# Reviewing a minibinder against a Bradyrhizobium DUF2147 protein

The binder covers a patch of strands and loops on a DUF2147 domain-containing protein from Bradyrhizobium. The strands present mostly aliphatic and aromatic side chains, while the loops around them carry several charges. All structures and outcomes here are computed, and none rests on a binding measurement.

Target sequence: MSDKDKATSTDPSGTWLVEDGRTRIRLERCGPSRDRICGFIVWMKEPVDKRGQPYRDSQNPDPDKRARMLLGHQLIMGLQATPEGRFAGDIYNAEDGKSYSVSLWRESPDRLKLRGCLIKILCQTQTWQQTLDVLPGQLVGLTGDLNGPRADKEWAQVPAPKPTPVKGK

Starting binder, 70 residues in four helices: GFSVFSKMFSKEAIRKKIEELRKEGAEPLAQALENYLNSLGNPEESKKQMEKLEEAFERYEKEEERRKRQ

Computed backbone of the complex, before any changes:
């Protein structure tokens, strides 16, 4: 049985509402063989702070990333398919600037499970709901377009459709 | 918040796990987890308590492995 067959049968690609209802995450295939999963914030219930300024990634350990807006940033960094039909790797949490080990899997056409552990005996699982609509402020463009999410440099190496020039819109 | 993990490791979830561990008789691990819970709100203390919690978990795991082999 090939790794390709397992990944295809449980594909988590799509746009998902996080369990608390405050963000939508777009998952898509990435990596040289398109067998990894990358994730981007494409919508936030509250995209600006109390002063009306966009939230920025100010806690990021990389100084070069601290000025980026949270809306559109990459938080899921190339999860790898496992033999059990899940995807595992790291998710970045901009609120504390830390990355956490997680696994995720599509449980049904409209539900995605994400499981993270503080220690092996203390694990929590979230359920994310598929979304098919578009909310005000939601990024809908291709990754790399001005109206789309932004891949980190390490993950933009995969050939993708060239972004449409702003004037050509 | 805006964090995908803002509710994943709530105080309530940690307290529930402490209760489960005490019912199992895993008191050293339960105490380490409670010490970690009580340190939330102080980042430097939480880091220290997480290290102690990881050590307690390793001891717990080794004892469970030994018990299963008997």

Mutations always refer to the binder. Each round is compared with the working design, the best one up to that point.

## Round 1: F2L, V4I and F5I

F2L, V4I and F5I together come out level with the working design, which stays unchanged. In the binder's N-terminal loop, Leu2 keeps only target Met44 from phenylalanine's broad footprint, and Ile4 trades target Ile91 and Trp128 for Ile41 and Leu75. In helix 1, Ile5 holds target Ile91, Asn93 and Tyr100 but loses Val102 and Leu114. New contacts from binder Phe9 and Phe57 may compensate.

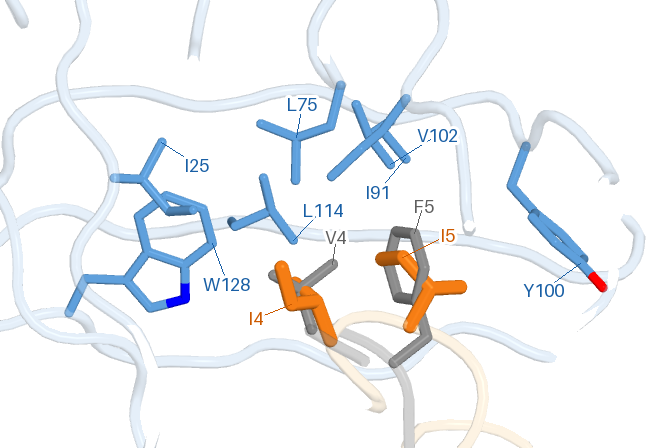
V4I and F5I near target Leu75, Ile91, Tyr100 and Trp128, with old side chains gray, new ones orange and target residues blue. In every panel, a dashed line is a polar contact in that particular model; the text counts only contacts that most of the models share.

## Round 2: F2L and F57Y

Pairing F2L with F57Y makes no real difference to the prediction, and neither is kept. Leu2 only grazes the target, where phenylalanine lay against Met44, Tyr55 and Leu70, suggesting that those ring contacts are dispensable. In binder helix 4, Tyr57 meets target Lys120 and Ile121 as phenylalanine did.

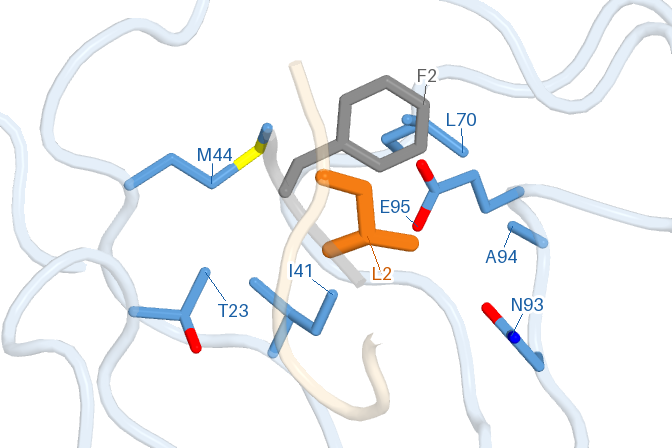
F2L among target Thr23, Ile41, Met44, Leu70 and Asn93 to Glu95.

## Round 3: V4A, L21Y and E61A

With V4A, L21Y and E61A, the binder scores below the working design and cannot be placed reliably. Val4 had nestled against target Val18, Ile91 and Trp128, a hydrophobic site that alanine probably underfills. Binder Leu21, in helix 2, touched target Ile121, and Glu61, in helix 4, brushed target Lys120, so any of these mutations could be responsible.

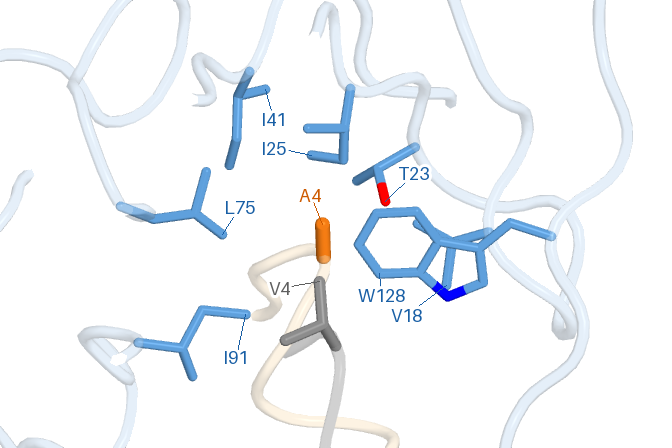
V4A beside target Val18, Ile91 and Trp128.

## Round 4: Y36H and L53N

Y36H and L53N come out behind in the prediction, leaving the binding position uncertain. Binder Tyr36, in helix 3, covered target Leu118, and Leu53, in helix 4, covered target Ile119. Both replacements are more polar and plausibly suit these greasy side chains less well.

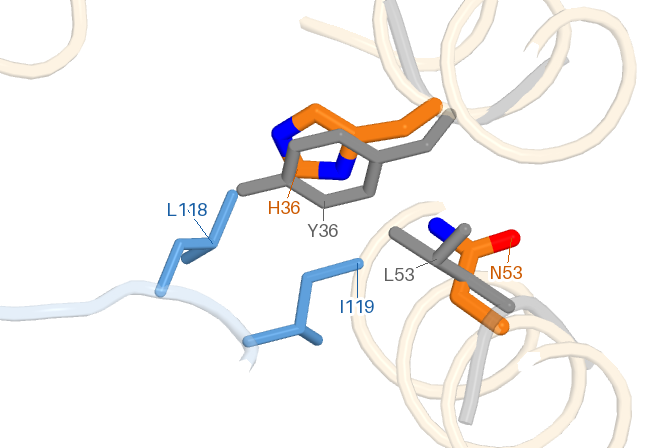
Y36H and L53N laid onto the earlier pose, with target Leu118 and Ile119.

## Round 5: F5L and L53Y

The combination of F5L and L53Y scores below the working design, with no dependable placement on the target. Leucine removes the flat ring that sat among target Ile91, Tyr100 and Leu114, while tyrosine may crowd target Ile119. Their effects cannot be separated.

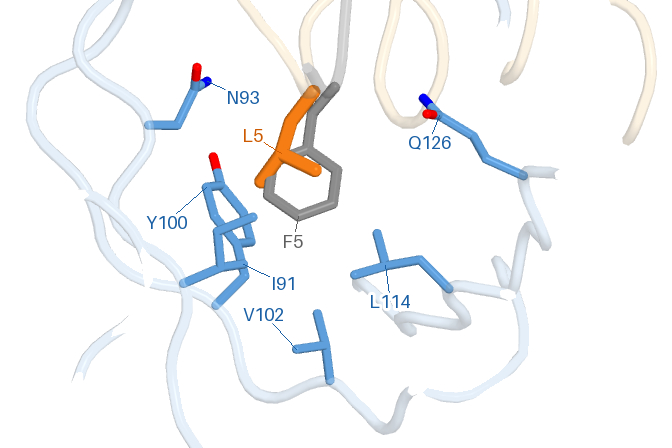
F5L near target Ile91, Asn93, Tyr100, Val102 and Leu114.

## Round 6: E64Q

E64Q scores about even with the working design and is set aside. Neither side chain at this helix 4 position contacts the target consistently, which may be why losing the charge matters little. Binder Phe5 slips off target Tyr100 without apparent cost.

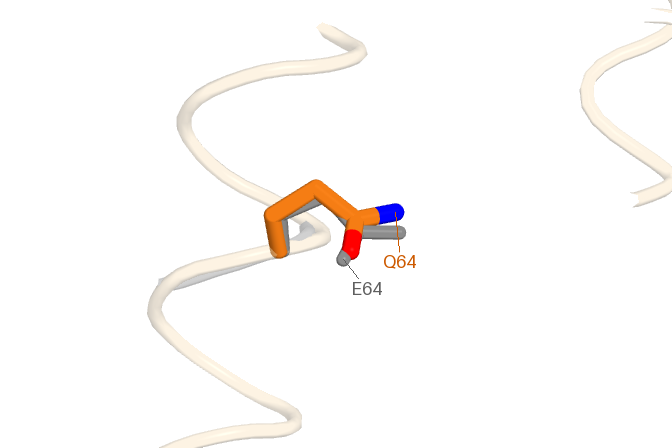
E64Q, with the old binder laid onto the new pose and no target residue close enough to draw.

## Round 7: F2L, K17P and P43V

F2L, K17P and P43V come out ahead in the prediction, and all are carried forward. Leu2 retains target Tyr55 and Leu70. In binder helix 2, Pro17 stays against target Leu122 but gives up lysine's hydrogen bond to the Ile121 backbone. Val43, in helix 4, reaches target Gln59, where proline had no lasting contact.

Elsewhere, binder Phe5 exchanges target Leu114 for Leu118, and binder Ser6 gains a hydrogen bond to target Asn93. This round alone cannot assign the credit.

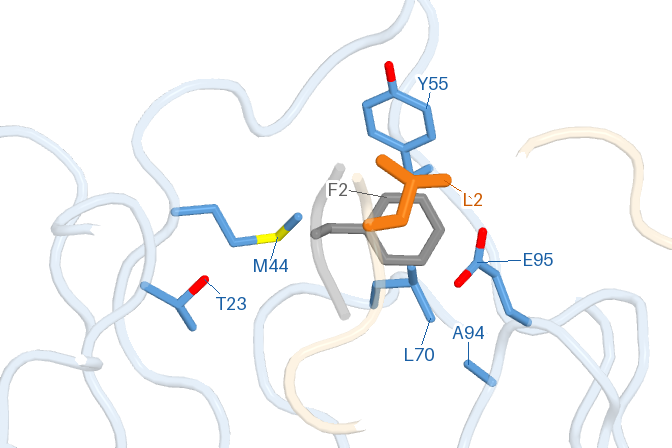
F2L near target Met44, Tyr55, Leu70 and Glu95.

## Round 8: I14V and L53A

I14V with L53A falls far behind in the prediction, and the binder's position becomes unreliable. Ile14, in helix 2, lay against target Leu122, while Leu53 spanned target Leu118 and Ile119. Shortening both probably leaves gaps around this hydrophobic stretch and could also loosen the binder's core.

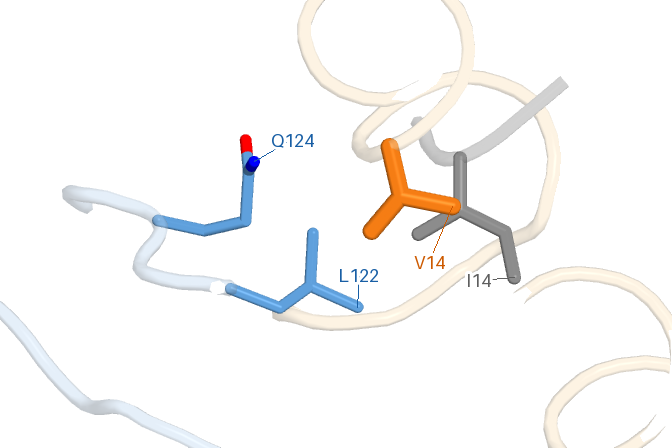
I14V beside target Leu122 and Gln124.

## Round 9: K7Q

K7Q scores above the working design and is adopted. In binder helix 1, Lys7 formed a salt bridge with target Asp20 but also sat near the positive target Arg22. Neutral Gln7 makes only glancing contact with target Asp20 and Gln126. Relief from repulsion may outweigh the lost salt bridge.

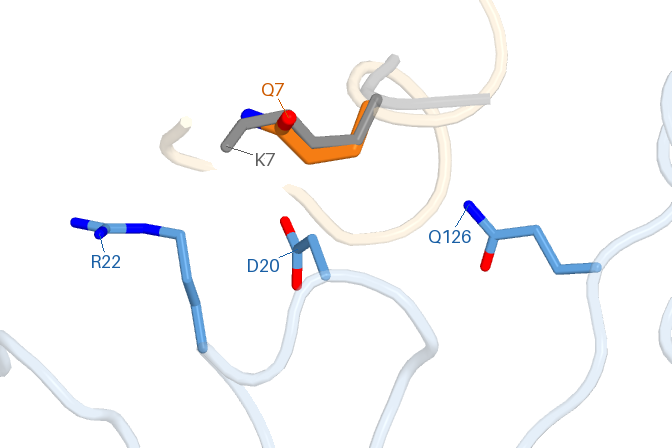
K7Q with target Asp20, Arg22 and Gln126.

## Round 10: G1S and L37A

Together, G1S and L37A come out far ahead in the prediction and enter the working design. Terminal Ser1 skims target Arg22 much as glycine did, and position 37, in helix 3, has no persistent target contact before or after.

These contacts do not explain the gain, but hydrogen bonds appear elsewhere, from binder Gln7 to target Gln126 and from the backbone of binder Gly41 to target Glu95. The binder may be settling differently, through either mutation or both.

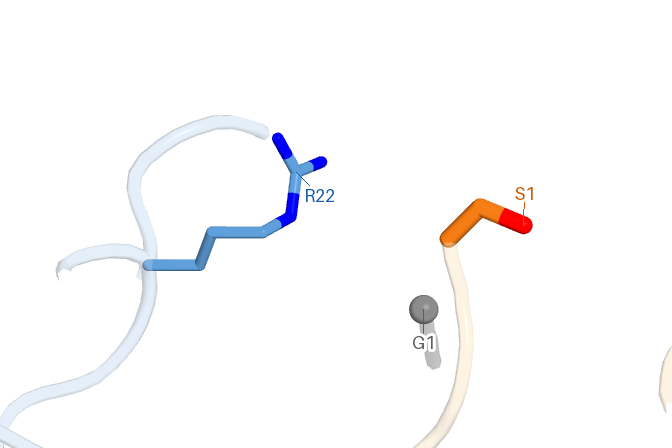
G1S next to target Arg22.

## Round 11: P17K

Reverting with P17K puts the binder behind in the prediction. Lysine keeps target Leu122 and recovers its hydrogen bond to the Ile121 backbone. However, backbone hydrogen bonds from binder Ser3 to target Glu95 and from binder Ala13 to target Gln124 disappear, as does Gln7's bond to target Gln126. Proline's rigidity may hold the nearby chain in a shape that supports them.

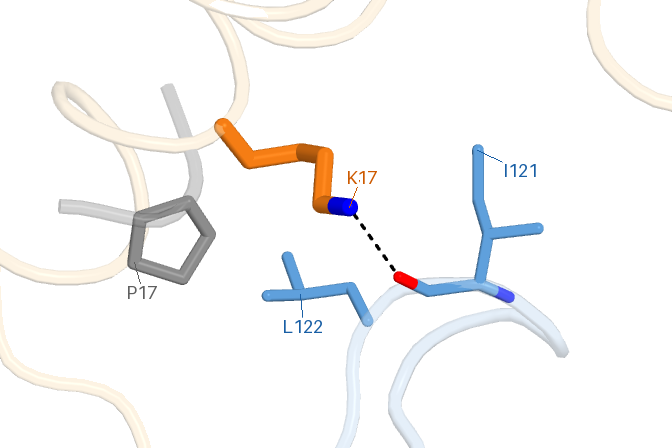
P17K beside target Ile121 and Leu122.

## Round 12: F5I, S6N and E51D

A variant carrying F5I, S6N and E51D scores below the working design. Ile5 keeps target Ile91, Asn93 and Tyr100 but misses Gly116, Cys117 and Leu118, which phenylalanine now reaches. Next door in helix 1, Asn6 preserves serine's hydrogen bonds to target Asn93 and Glu95. Position 51, in helix 4, stays clear of the target. Lost packing is a plausible cause, though not isolated here.

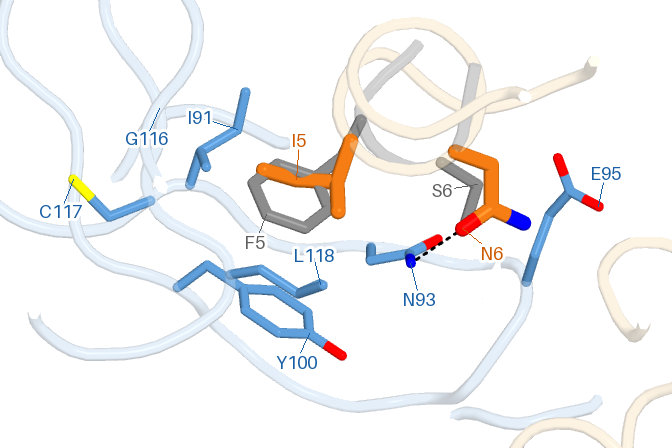
F5I and S6N with target Ile91, Asn93, Glu95, Tyr100 and Gly116 to Leu118.

## Round 13: F5I

On its own, F5I comes out behind in the prediction. Contact with target Gly116 to Leu118 again vanishes, and binder Val4 loses target Thr23 and Leu75. Branched isoleucine seems too short to span the site as the ring does. The tie in round 1 involved other mutations and a starting design whose Phe5 had different contacts.

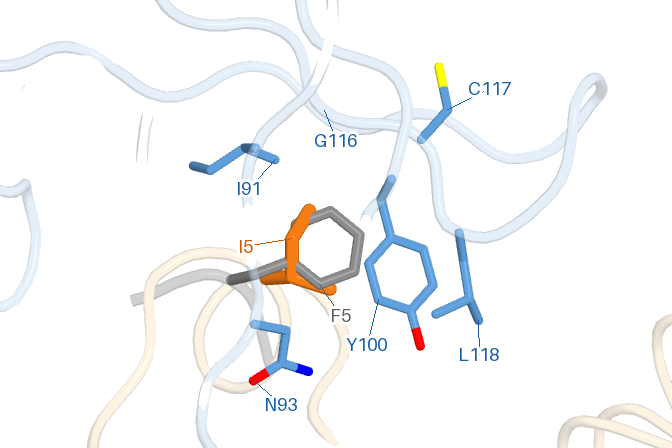
F5I near target Ile91, Tyr100 and Gly116 to Leu118.

## Round 14: S6T and E54Q

S6T and E54Q score below the working design. Thr6 keeps the hydrogen bonds to target Asn93 and Glu95 and presses against Glu95, while the backbone of binder Gly41 loses its bond to that residue. Threonine's extra methyl may crowd the spot. Position 54, in helix 4, has no regular target contact, but its lost charge could also matter.

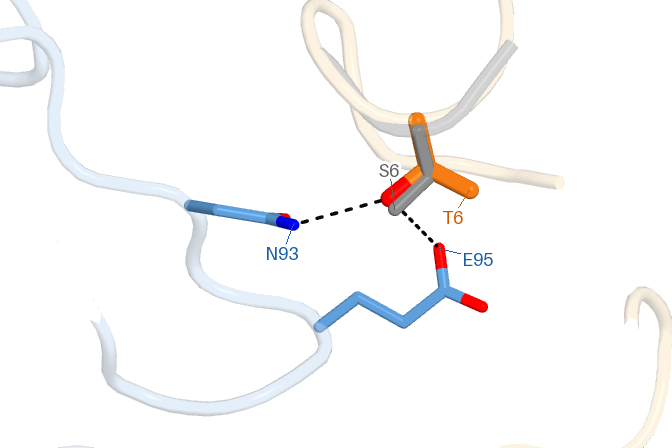
S6T with target Asn93 and Glu95.

## Round 15: S6N

S6N alone leaves the binder behind in the prediction. Asparagine still bonds to target Asn93 and Glu95, yet binder Gln7 and Gly41 lose their hydrogen bonds to target Gln126 and Glu95, respectively. As with threonine, a larger side chain appears to keep the local bonds at its neighbors' expense.

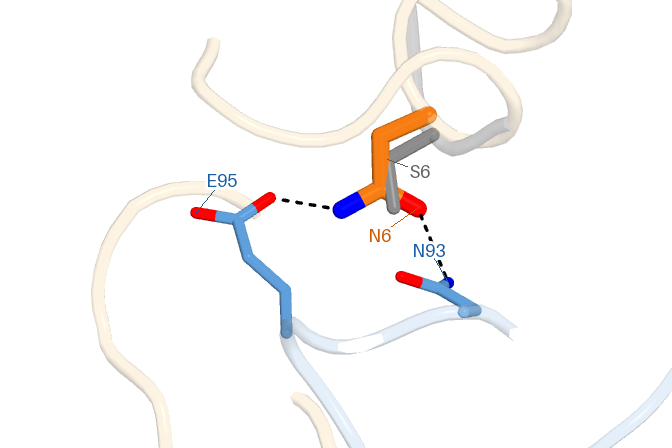
S6N with target Asn93 and Glu95.

## Round 16: I14R

I14R scores far below the working design, and no trustworthy arrangement emerges. By now binder Ile14 only brushes target Gln124, so direct contact hardly explains the drop. A long, charged side chain may disrupt the binder's own packing or fit poorly near target Leu118 and Leu122.

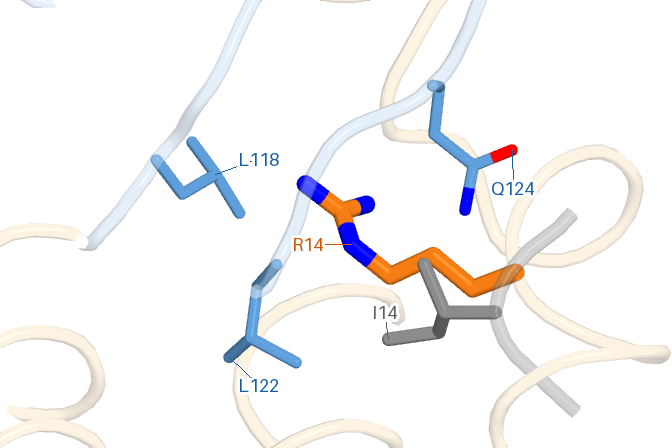
I14R near target Leu118, Leu122 and Gln124.

## What this target wants from a binder

The best design is the one from round 10, carrying G1S, F2L, K7Q, K17P, L37A and P43V. It comes out far ahead of the start in the prediction, with a confidently modelled interface.

Final sequence: SLSVFSQMFSKEAIRKPIEELRKEGAEPLAQALENYANSLGNVEESKKQMEKLEEAFERYEKEEERRKRQ

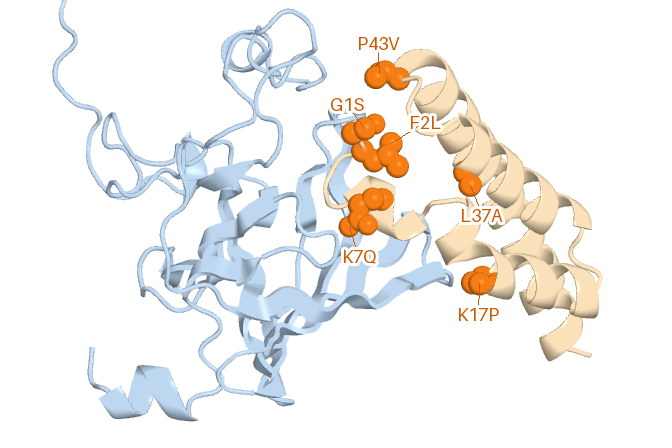
The final complex, with the target pale blue, the binder pale orange and side chains that differ from the start as orange spheres.

The predictions favor hydrophobic cover on two neighboring areas. On the first, binder Val4 meets target Val18, Leu75 and Trp128, while aromatic Phe5 reaches from target Ile91 and Tyr100 across to Leu118. On the second, binder Phe9, Pro17, Leu33, Tyr36, Met50, Leu53, Phe57 and Tyr60 surround target Leu118 to Leu122, with binder Glu61 forming a salt bridge to target Lys120.

At the polar edge, they favor a small serine at binder position 6 for target Asn93 and Glu95, and neutral glutamine at 7, near target Arg22 and Gln126. Proline is preferred to lysine at 17, and position 2 appears not to need a ring.

The predictions argue against isoleucine at binder position 5, larger side chains at 6 and arginine at 14. Leu53 is worth keeping too, although its replacements were only tested alongside other mutations. Finally, a mutation that keeps or adds a hydrogen bond can still lower the predicted standing, so check what happens across the rest of the interface.